# Design review: a minibinder for CoA-binding domain-containing protein

The target is CoA-binding domain-containing protein.

Target sequence: MPAVDGLDDATIRAILISVRRIAVVGASPKPTRPSNEVLGVLIDRGYETFPVNPGHAGALIRGRPAFARLADVPVPLDMIDVFRNSAAAGEAVDAALALPSPPRVIWMQLGVINEPAAGRARARGLTVVMNRCPAIELRRLRIDRP

Starting binder sequence: MTEEEREEMRELAAHARAAVQMGVVLPPDLIRRIEVAATAAKNGEPLPEPVDTLADEYKEDYDRWRASQ

In silico complex, binder last:
């Protein structure tokens, strides 16, 4: 079956090898939540990570300062990894597109699919991944270190 | 149930489904309980057990399966 996002393995590999600065939108400080686990994997793999969650702004999540909004992250982002329901993912996409230097990759997590928002991002030249987990793809594609 | 709890339950269920699809072997009781809770969350109904309980058991069982590989 084709992937929901229509991307092939070569494209997914190219993304994960090239991105460095990743915001994790909806990151949780609770260690058993997937968003916390995935953040940990990204940190362990050497990505520079920025948790974004208005409910935890100013706290540390896996030792990283959490930001209230994408606009508060003090560096340009290569990718956002969206742990929100599909409707809220649209808001995260629009927030990313409004940044002075938008990321080049929108990554919607497992169970997160928003084709209208993906369309808006693609119209601006961004690549959109949907219904995937970067931690899973890193292992599936045997990517050791980005 | 709060919107945060609903999102967390949806997220947990999505990751559990993906794990099973990739061949992770989880206790059938845990899979059933996660699916029941995900349905309750989707319907706006009270969860039959806390998200923390399900998330803790999922991580423990996943880690046990991984260690046995």
């Amino acid at each position: 079956m084709p992937a929901v996002d229509g991307l092939d393995d070569a494209t997914i590999r190219a993304i994960l090898i090239s991105v460095r600065r990743i915001a994790v939108v909806g990151a949780s400080p609770k260690p058993t939540r997937p968003s916390n686990e995935v953040l940990g994997v990204l940190i362990d793999r050497g990505y520079e990570t920025f948790p974004v969650n208005p409910g935890h702004a100013g706290a540390l999540i896996r030792g990283r300062p959490a930001f209230a909004r994408l606009a508060d992250v003090p560096v340009p982002l290569d990718m956002i990894d969206v742990f929100r329901n599909s409707a809220a993912a649209g808001e995260a996409v629009d927030a990313a597109l409004a940044l002075p230097s938008p990321p080049r990759v929108i990554w919607m997590q497992l169970g997160v699919i928003n084709e209208p928002a993906a369309g808006r991002a693609r119209a601006r030249g961004l690549t959109v991944v949907m219904n995937r987990c970067p931690a899973i793809e890193l292992r599936r594609l045997r990517i050791d270190r980005p | 149930m709060t919107e945060e709890e609903r999102e967390e339950m949806r997220e947990l269920a999505a990751h559990a489904r993906a794990a099973v699809q990739m061949g992770v072997v989880l206790p059938p009781d845990l899979i059933r309980r996660i699916e029941v809770a995900a349905t309750a969350a989707k319907n706006g109904e009270p969860l039959p057990e806390p998200v923390d309980t399900l998330a803790d058991e999922y991580k423990e069982d996943y880690d046990r399966w991984r260690a046995s590989q």

All structures and binding effects described here are computed predictions, not experimental findings.

## 1. D52->N/A55->E

In helix 3 of the starting binder, the first template, D52 forms salt bridges with target K30 and R33, and A55 rests against target T32. The pair of changes is expected to hurt badly. The mutant has no reliable pose; lost charge pairing or crowding at T32 could be responsible.

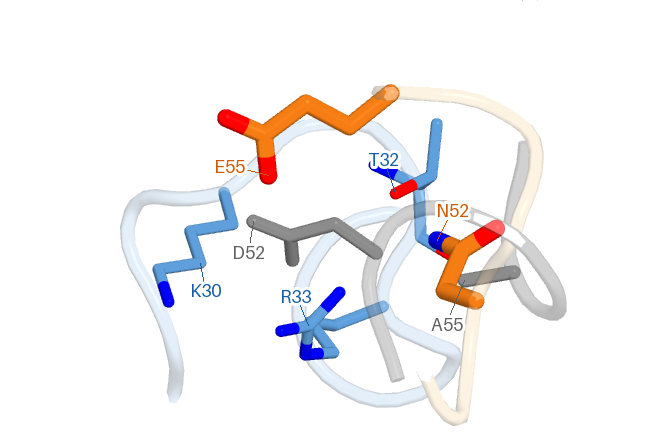
D52->N/A55->E laid onto the template's pose near target K30, T32 and R33, with old side chains gray, new ones orange and target residues blue. These views use one predicted model apiece and draw its polar contacts as dashes; a bond that most other predictions lack is treated as absent in the text.

## 2. R10->L/E11->W

On binder helix 1, R10 hydrogen-bonds to the backbone of target R84, while E11 lies against target P34 and F83 and bonds to the S35 backbone. A large loss is predicted. The mutant cannot be placed with confidence. Tryptophan may be too bulky here, though its effect is not isolated.

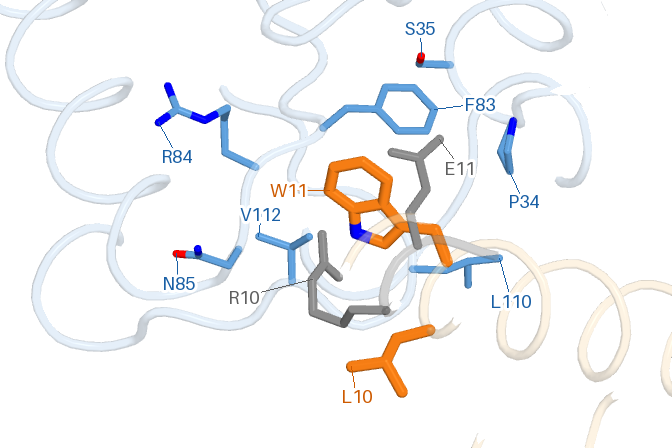
R10->L/E11->W with target P34, S35, F83, R84, N85, L110 and V112.

## 3. A14->T

A14, on binder helix 1, touches target L110. Threonine is expected to hurt. No dependable pose emerges, but a branched, polar side chain plausibly suits both the helix and this hydrophobic contact less well than a methyl group.

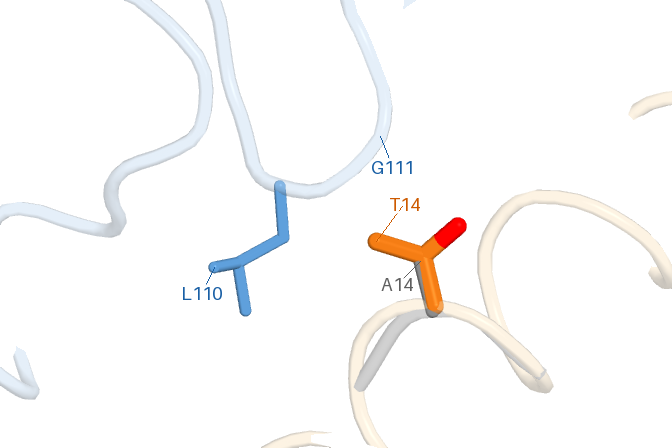
A14->T laid onto the template's pose beside target L110 and G111.

## 4. E11->Q

Binder E11 holds its carboxylate by target P34, F83 and the S35 backbone. Glutamine is expected to help greatly, and this mutant becomes the template. Q11 stays against F83 and hydrogen-bonds to its backbone, while binder A18 loses its packing with target L110. A neutral amide is probably easier to bury than a charge, and it can also donate hydrogen bonds.

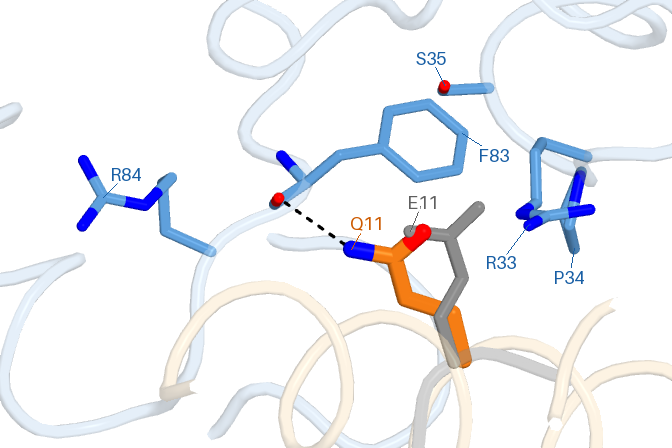
E11->Q among target R33, P34, S35, F83 and R84.

## 5. H15->E

H15, on binder helix 1, nestles against target P34, L110 and C133 and hydrogen-bonds to Q109. Predicted binding falls sharply with glutamate. There is no trustworthy pose to inspect, but this largely nonpolar patch likely disfavors a charge.

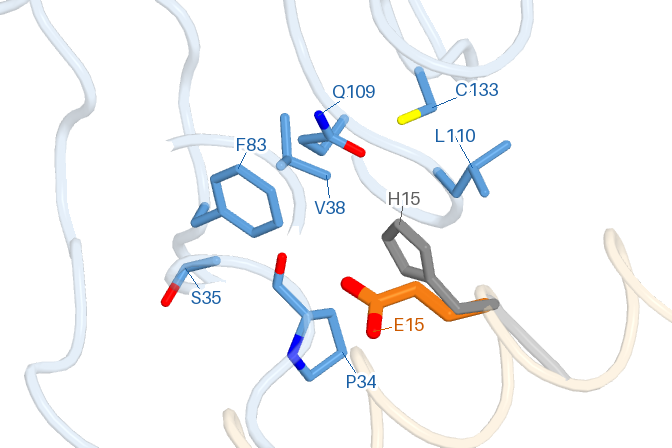
H15->E laid onto the template's pose near target P34, F83, Q109, L110 and C133.

## 6. H15->F/K59->M

Binder H15 occupies the target's P34 and L110 patch, while K59, on helix 3, touches target T32 and pairs with E37. Together the changes are expected to hurt. F15 extends its contacts to target V38 and F83 but cannot hydrogen-bond to Q109, and M59 touches T32 and E37 without a salt bridge. The added packing may not repay the lost polar interactions, though neither change can be blamed alone.

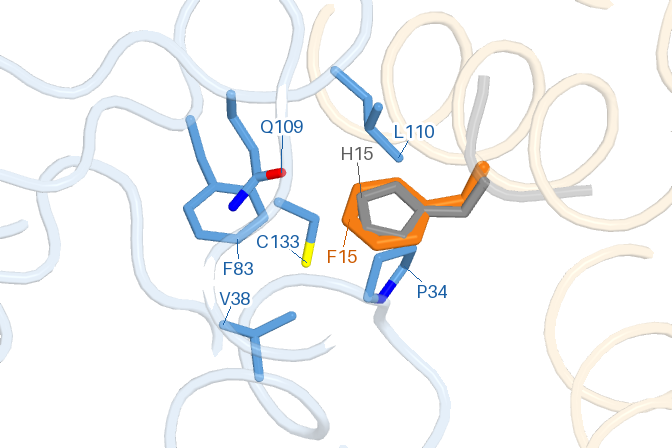
H15->F with target P34, V38, F83, Q109, L110 and C133.

## 7. A18->G

A18, on binder helix 1, only grazes target L110 and I136. Glycine is expected to hurt severely. G18 makes faint contact with target L110, G111 and N131, and its neighbors shift: binder A14 trades L110 for G111, H15 loses its bond to target Q109, and E8 its packing against target R33. Glycine may loosen the helix that positions them all.

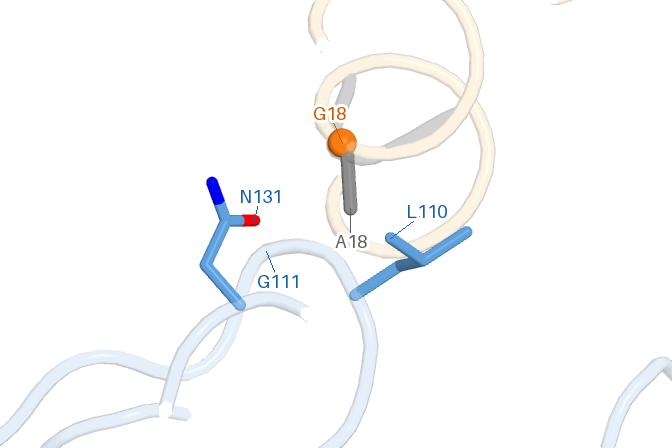
A18->G near target L110, G111 and N131, with the template laid onto the mutant's pose.

## 8. V24->I

V24 sits in a binder loop with no consistent target contact. Isoleucine is expected to make little difference and is not kept. It finds no lasting contact either, which probably explains the result.

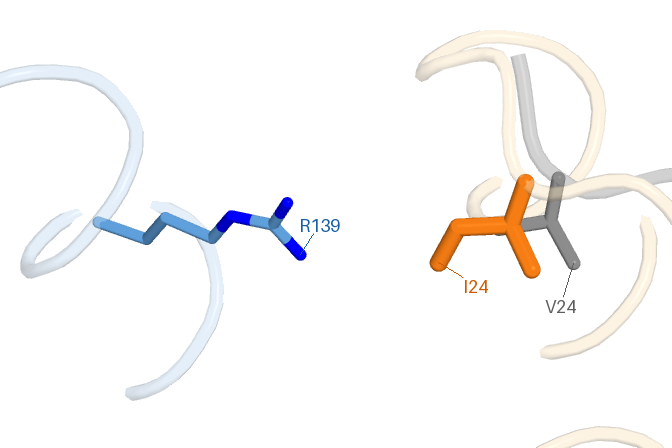
V24->I with target R139.

## 9. E8->Q

E8, on binder helix 1, lies along target R33 and forms a salt bridge with it. The amide carries a heavy predicted penalty. Q8 still touches R33 and hydrogen-bonds to it, suggesting that the negative charge is what matters.

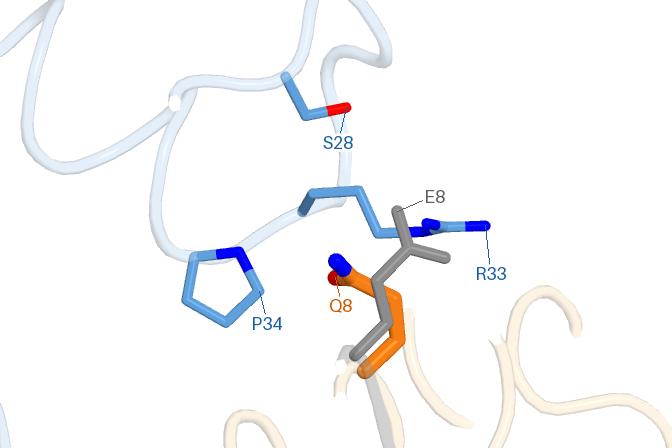
E8->Q beside target S28, R33 and P34.

## 10. E8->K

Lysine replaces the same binder glutamate, the partner of target R33. This is expected to hurt greatly. The mutant has no convincing pose, but repulsion from R33 would fit a need for an acid here.

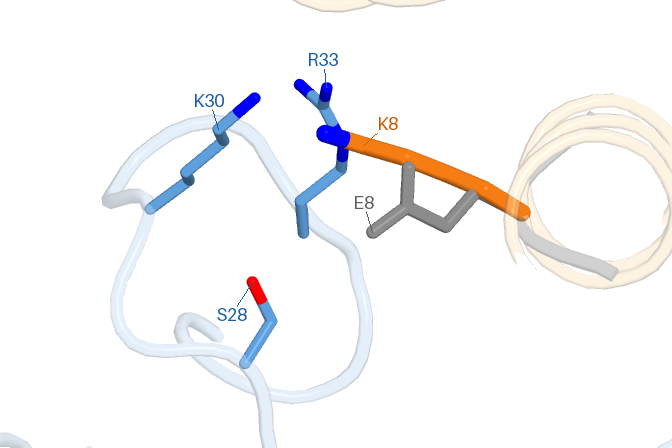
E8->K laid onto the template's pose near target S28, K30 and R33.

## 11. E7->D/Y62->R

E7, on binder helix 1, lies against target R84 and N85, with a salt bridge to the first and a hydrogen bond to the second; Y62, on helix 3, has no stable contact. The pair is expected to help, and both changes enter the template.

D7 keeps both polar links. R62 forms a salt bridge with target E37 as binder K59 gives up its own, and binder E4 gains a hydrogen bond to target H56. The benefit could come from the shorter acid, the new partner for E37, or both.

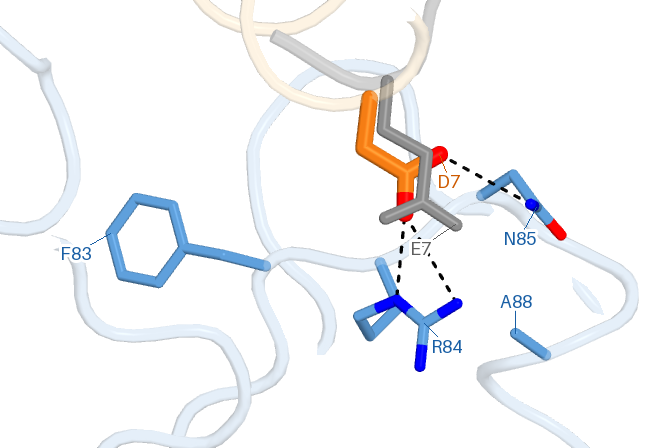
E7->D with target F83, R84, N85 and A88.

## 12. H15->R

In this template, binder H15 touches target P34, L110 and C133 and bonds to Q109. Arginine is expected to hurt substantially. R15 keeps those same contacts, so they do not explain the loss. Burying a charge may be costly, and helix 3 also adjusts, with binder V51 and K59 losing their packing against target R33 and T32, respectively.

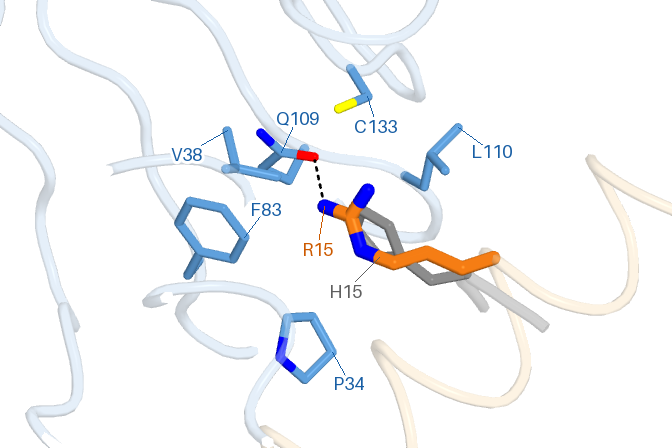
H15->R among target P34, V38, F83, Q109, L110 and C133.

## 13. P48->D/V51->P

Binder P48 is a loop residue without a regular target partner, and V51, on helix 3, leans against target R33. Binding is predicted to weaken. D48 remains unengaged and P51 only brushes R33. Lost packing or proline's effect on the helix may contribute, as may a more flexible loop.

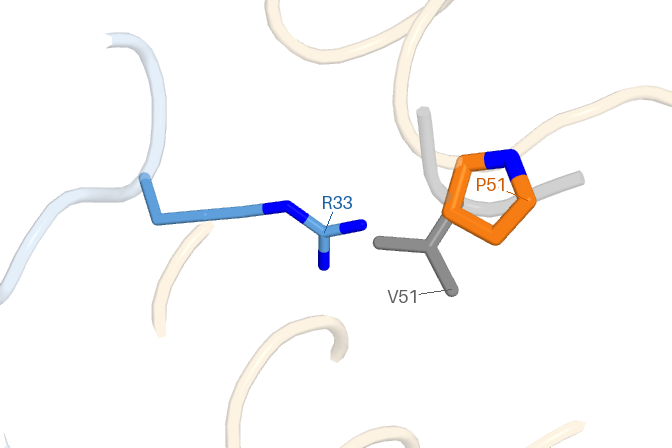
V51->P beside target R33.

## 14. R10->E

Binder R10 now makes only glancing contact with target N85. Reversing its charge is expected to help, and the mutant becomes the template. E10 is just as peripheral, but binder R6 gains contact with N85, and Q11 with target Q109. The effect seems indirect, perhaps through a better charge balance near target R84 or a steadier helix 1.

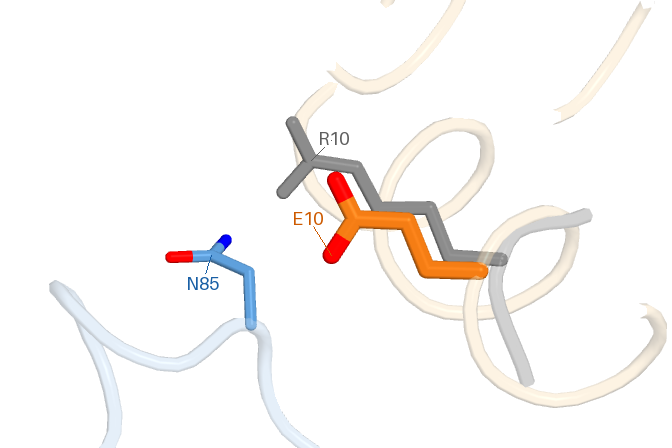
R10->E beside target N85.

## 15. A55->L

Binder A55 sets its methyl group against target T32. Leucine is expected to hurt badly. L55 meets target R33 instead, while binder V51 loses its contact with R33, E8 its hydrogen bond to target S28, and R6 its contact with target N85. The extra bulk probably unseats the binder, in keeping with the earlier mutant containing A55->E.

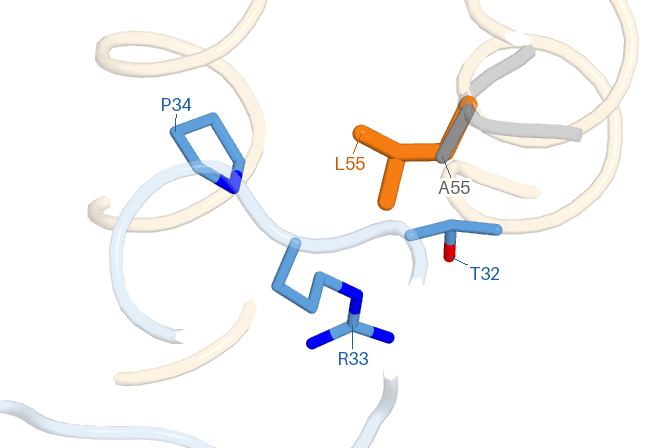
A55->L with target T32, R33 and P34.

## 16. H15->F/M22->E

On binder helix 1, H15 contacts target P34, Q109 and L110, and M22 rests on target I136. Predicted binding is about unchanged, so the template stays. F15 adds target V38, F83 and C133, and E22 exchanges I136 for a salt bridge with target R139. Binder Q11 moves its hydrogen bond from the backbone of target L110 to that of F83. Gains and losses may cancel, or both changes may be nearly neutral.

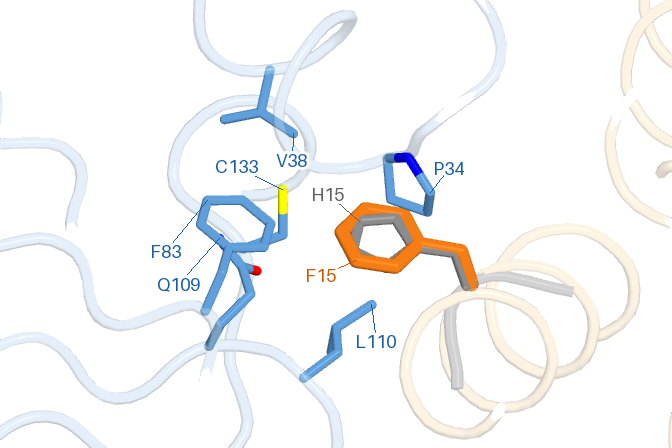
H15->F surrounded by target P34, V38, F83, Q109, L110 and C133.

## 17. E3->V

E3, at the start of binder helix 1, forms a salt bridge with target R84 and a hydrogen bond with N85. Valine is expected to be roughly neutral and is not carried forward. V3 scarcely reaches R84, and binder Q11 again switches to the target's F83 backbone. E3 may be dispensable because binder D7 engages the same partners.

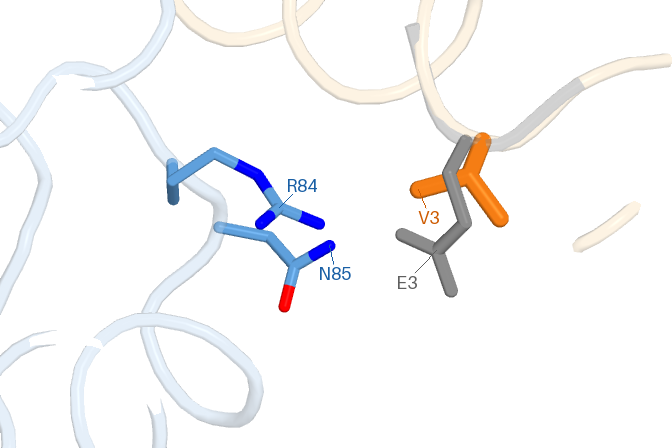
E3->V near target R84 and N85.

## The best design and what the target favors

The best design comes from mutant 14 and carries E7->D/R10->E/E11->Q/Y62->R. It is predicted to bind far better than the starting binder, with a confidently modelled interface.

Final binder sequence: MTEEERDEMEQLAAHARAAVQMGVVLPPDLIRRIEVAATAAKNGEPLPEPVDTLADEYKEDRDRWRASQ

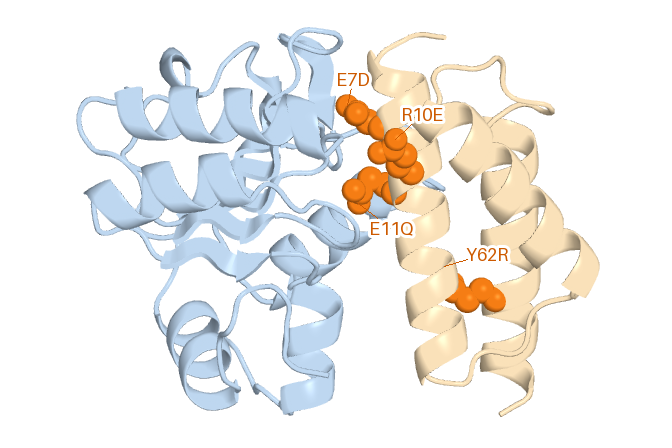
The final complex, with the target pale blue, the binder pale orange and side chains that differ from the start as orange spheres.

On binder helix 1, the predictions favor uncharged residues facing the target's P34, F83, Q109 and L110. Glutamine at 11 gives the largest gain, alanine suits 14 and 18, and histidine suits 15. Phenylalanine at 15, seen only in paired changes, adds contacts without a predicted advantage.

Around that center, they favor complementary charges: binder D7 for target R84, E8 for R33, D52 for K30 and R33, and R62 for E37. The evidence is firmest for E8, since the others change only in pairs. Glutamate is also preferred to arginine at binder position 10, despite little direct contact. On helix 3, compact A55 and V51 appear to suit target T32 and R33.

The predictions disfavor removing the acid at binder position 8, placing either charge at 15, threonine at 14, glycine at 18 and bulk at 55. Tryptophan at 11 and proline at 51 are suspect, while positions 3 and 24 tolerate the changes tried.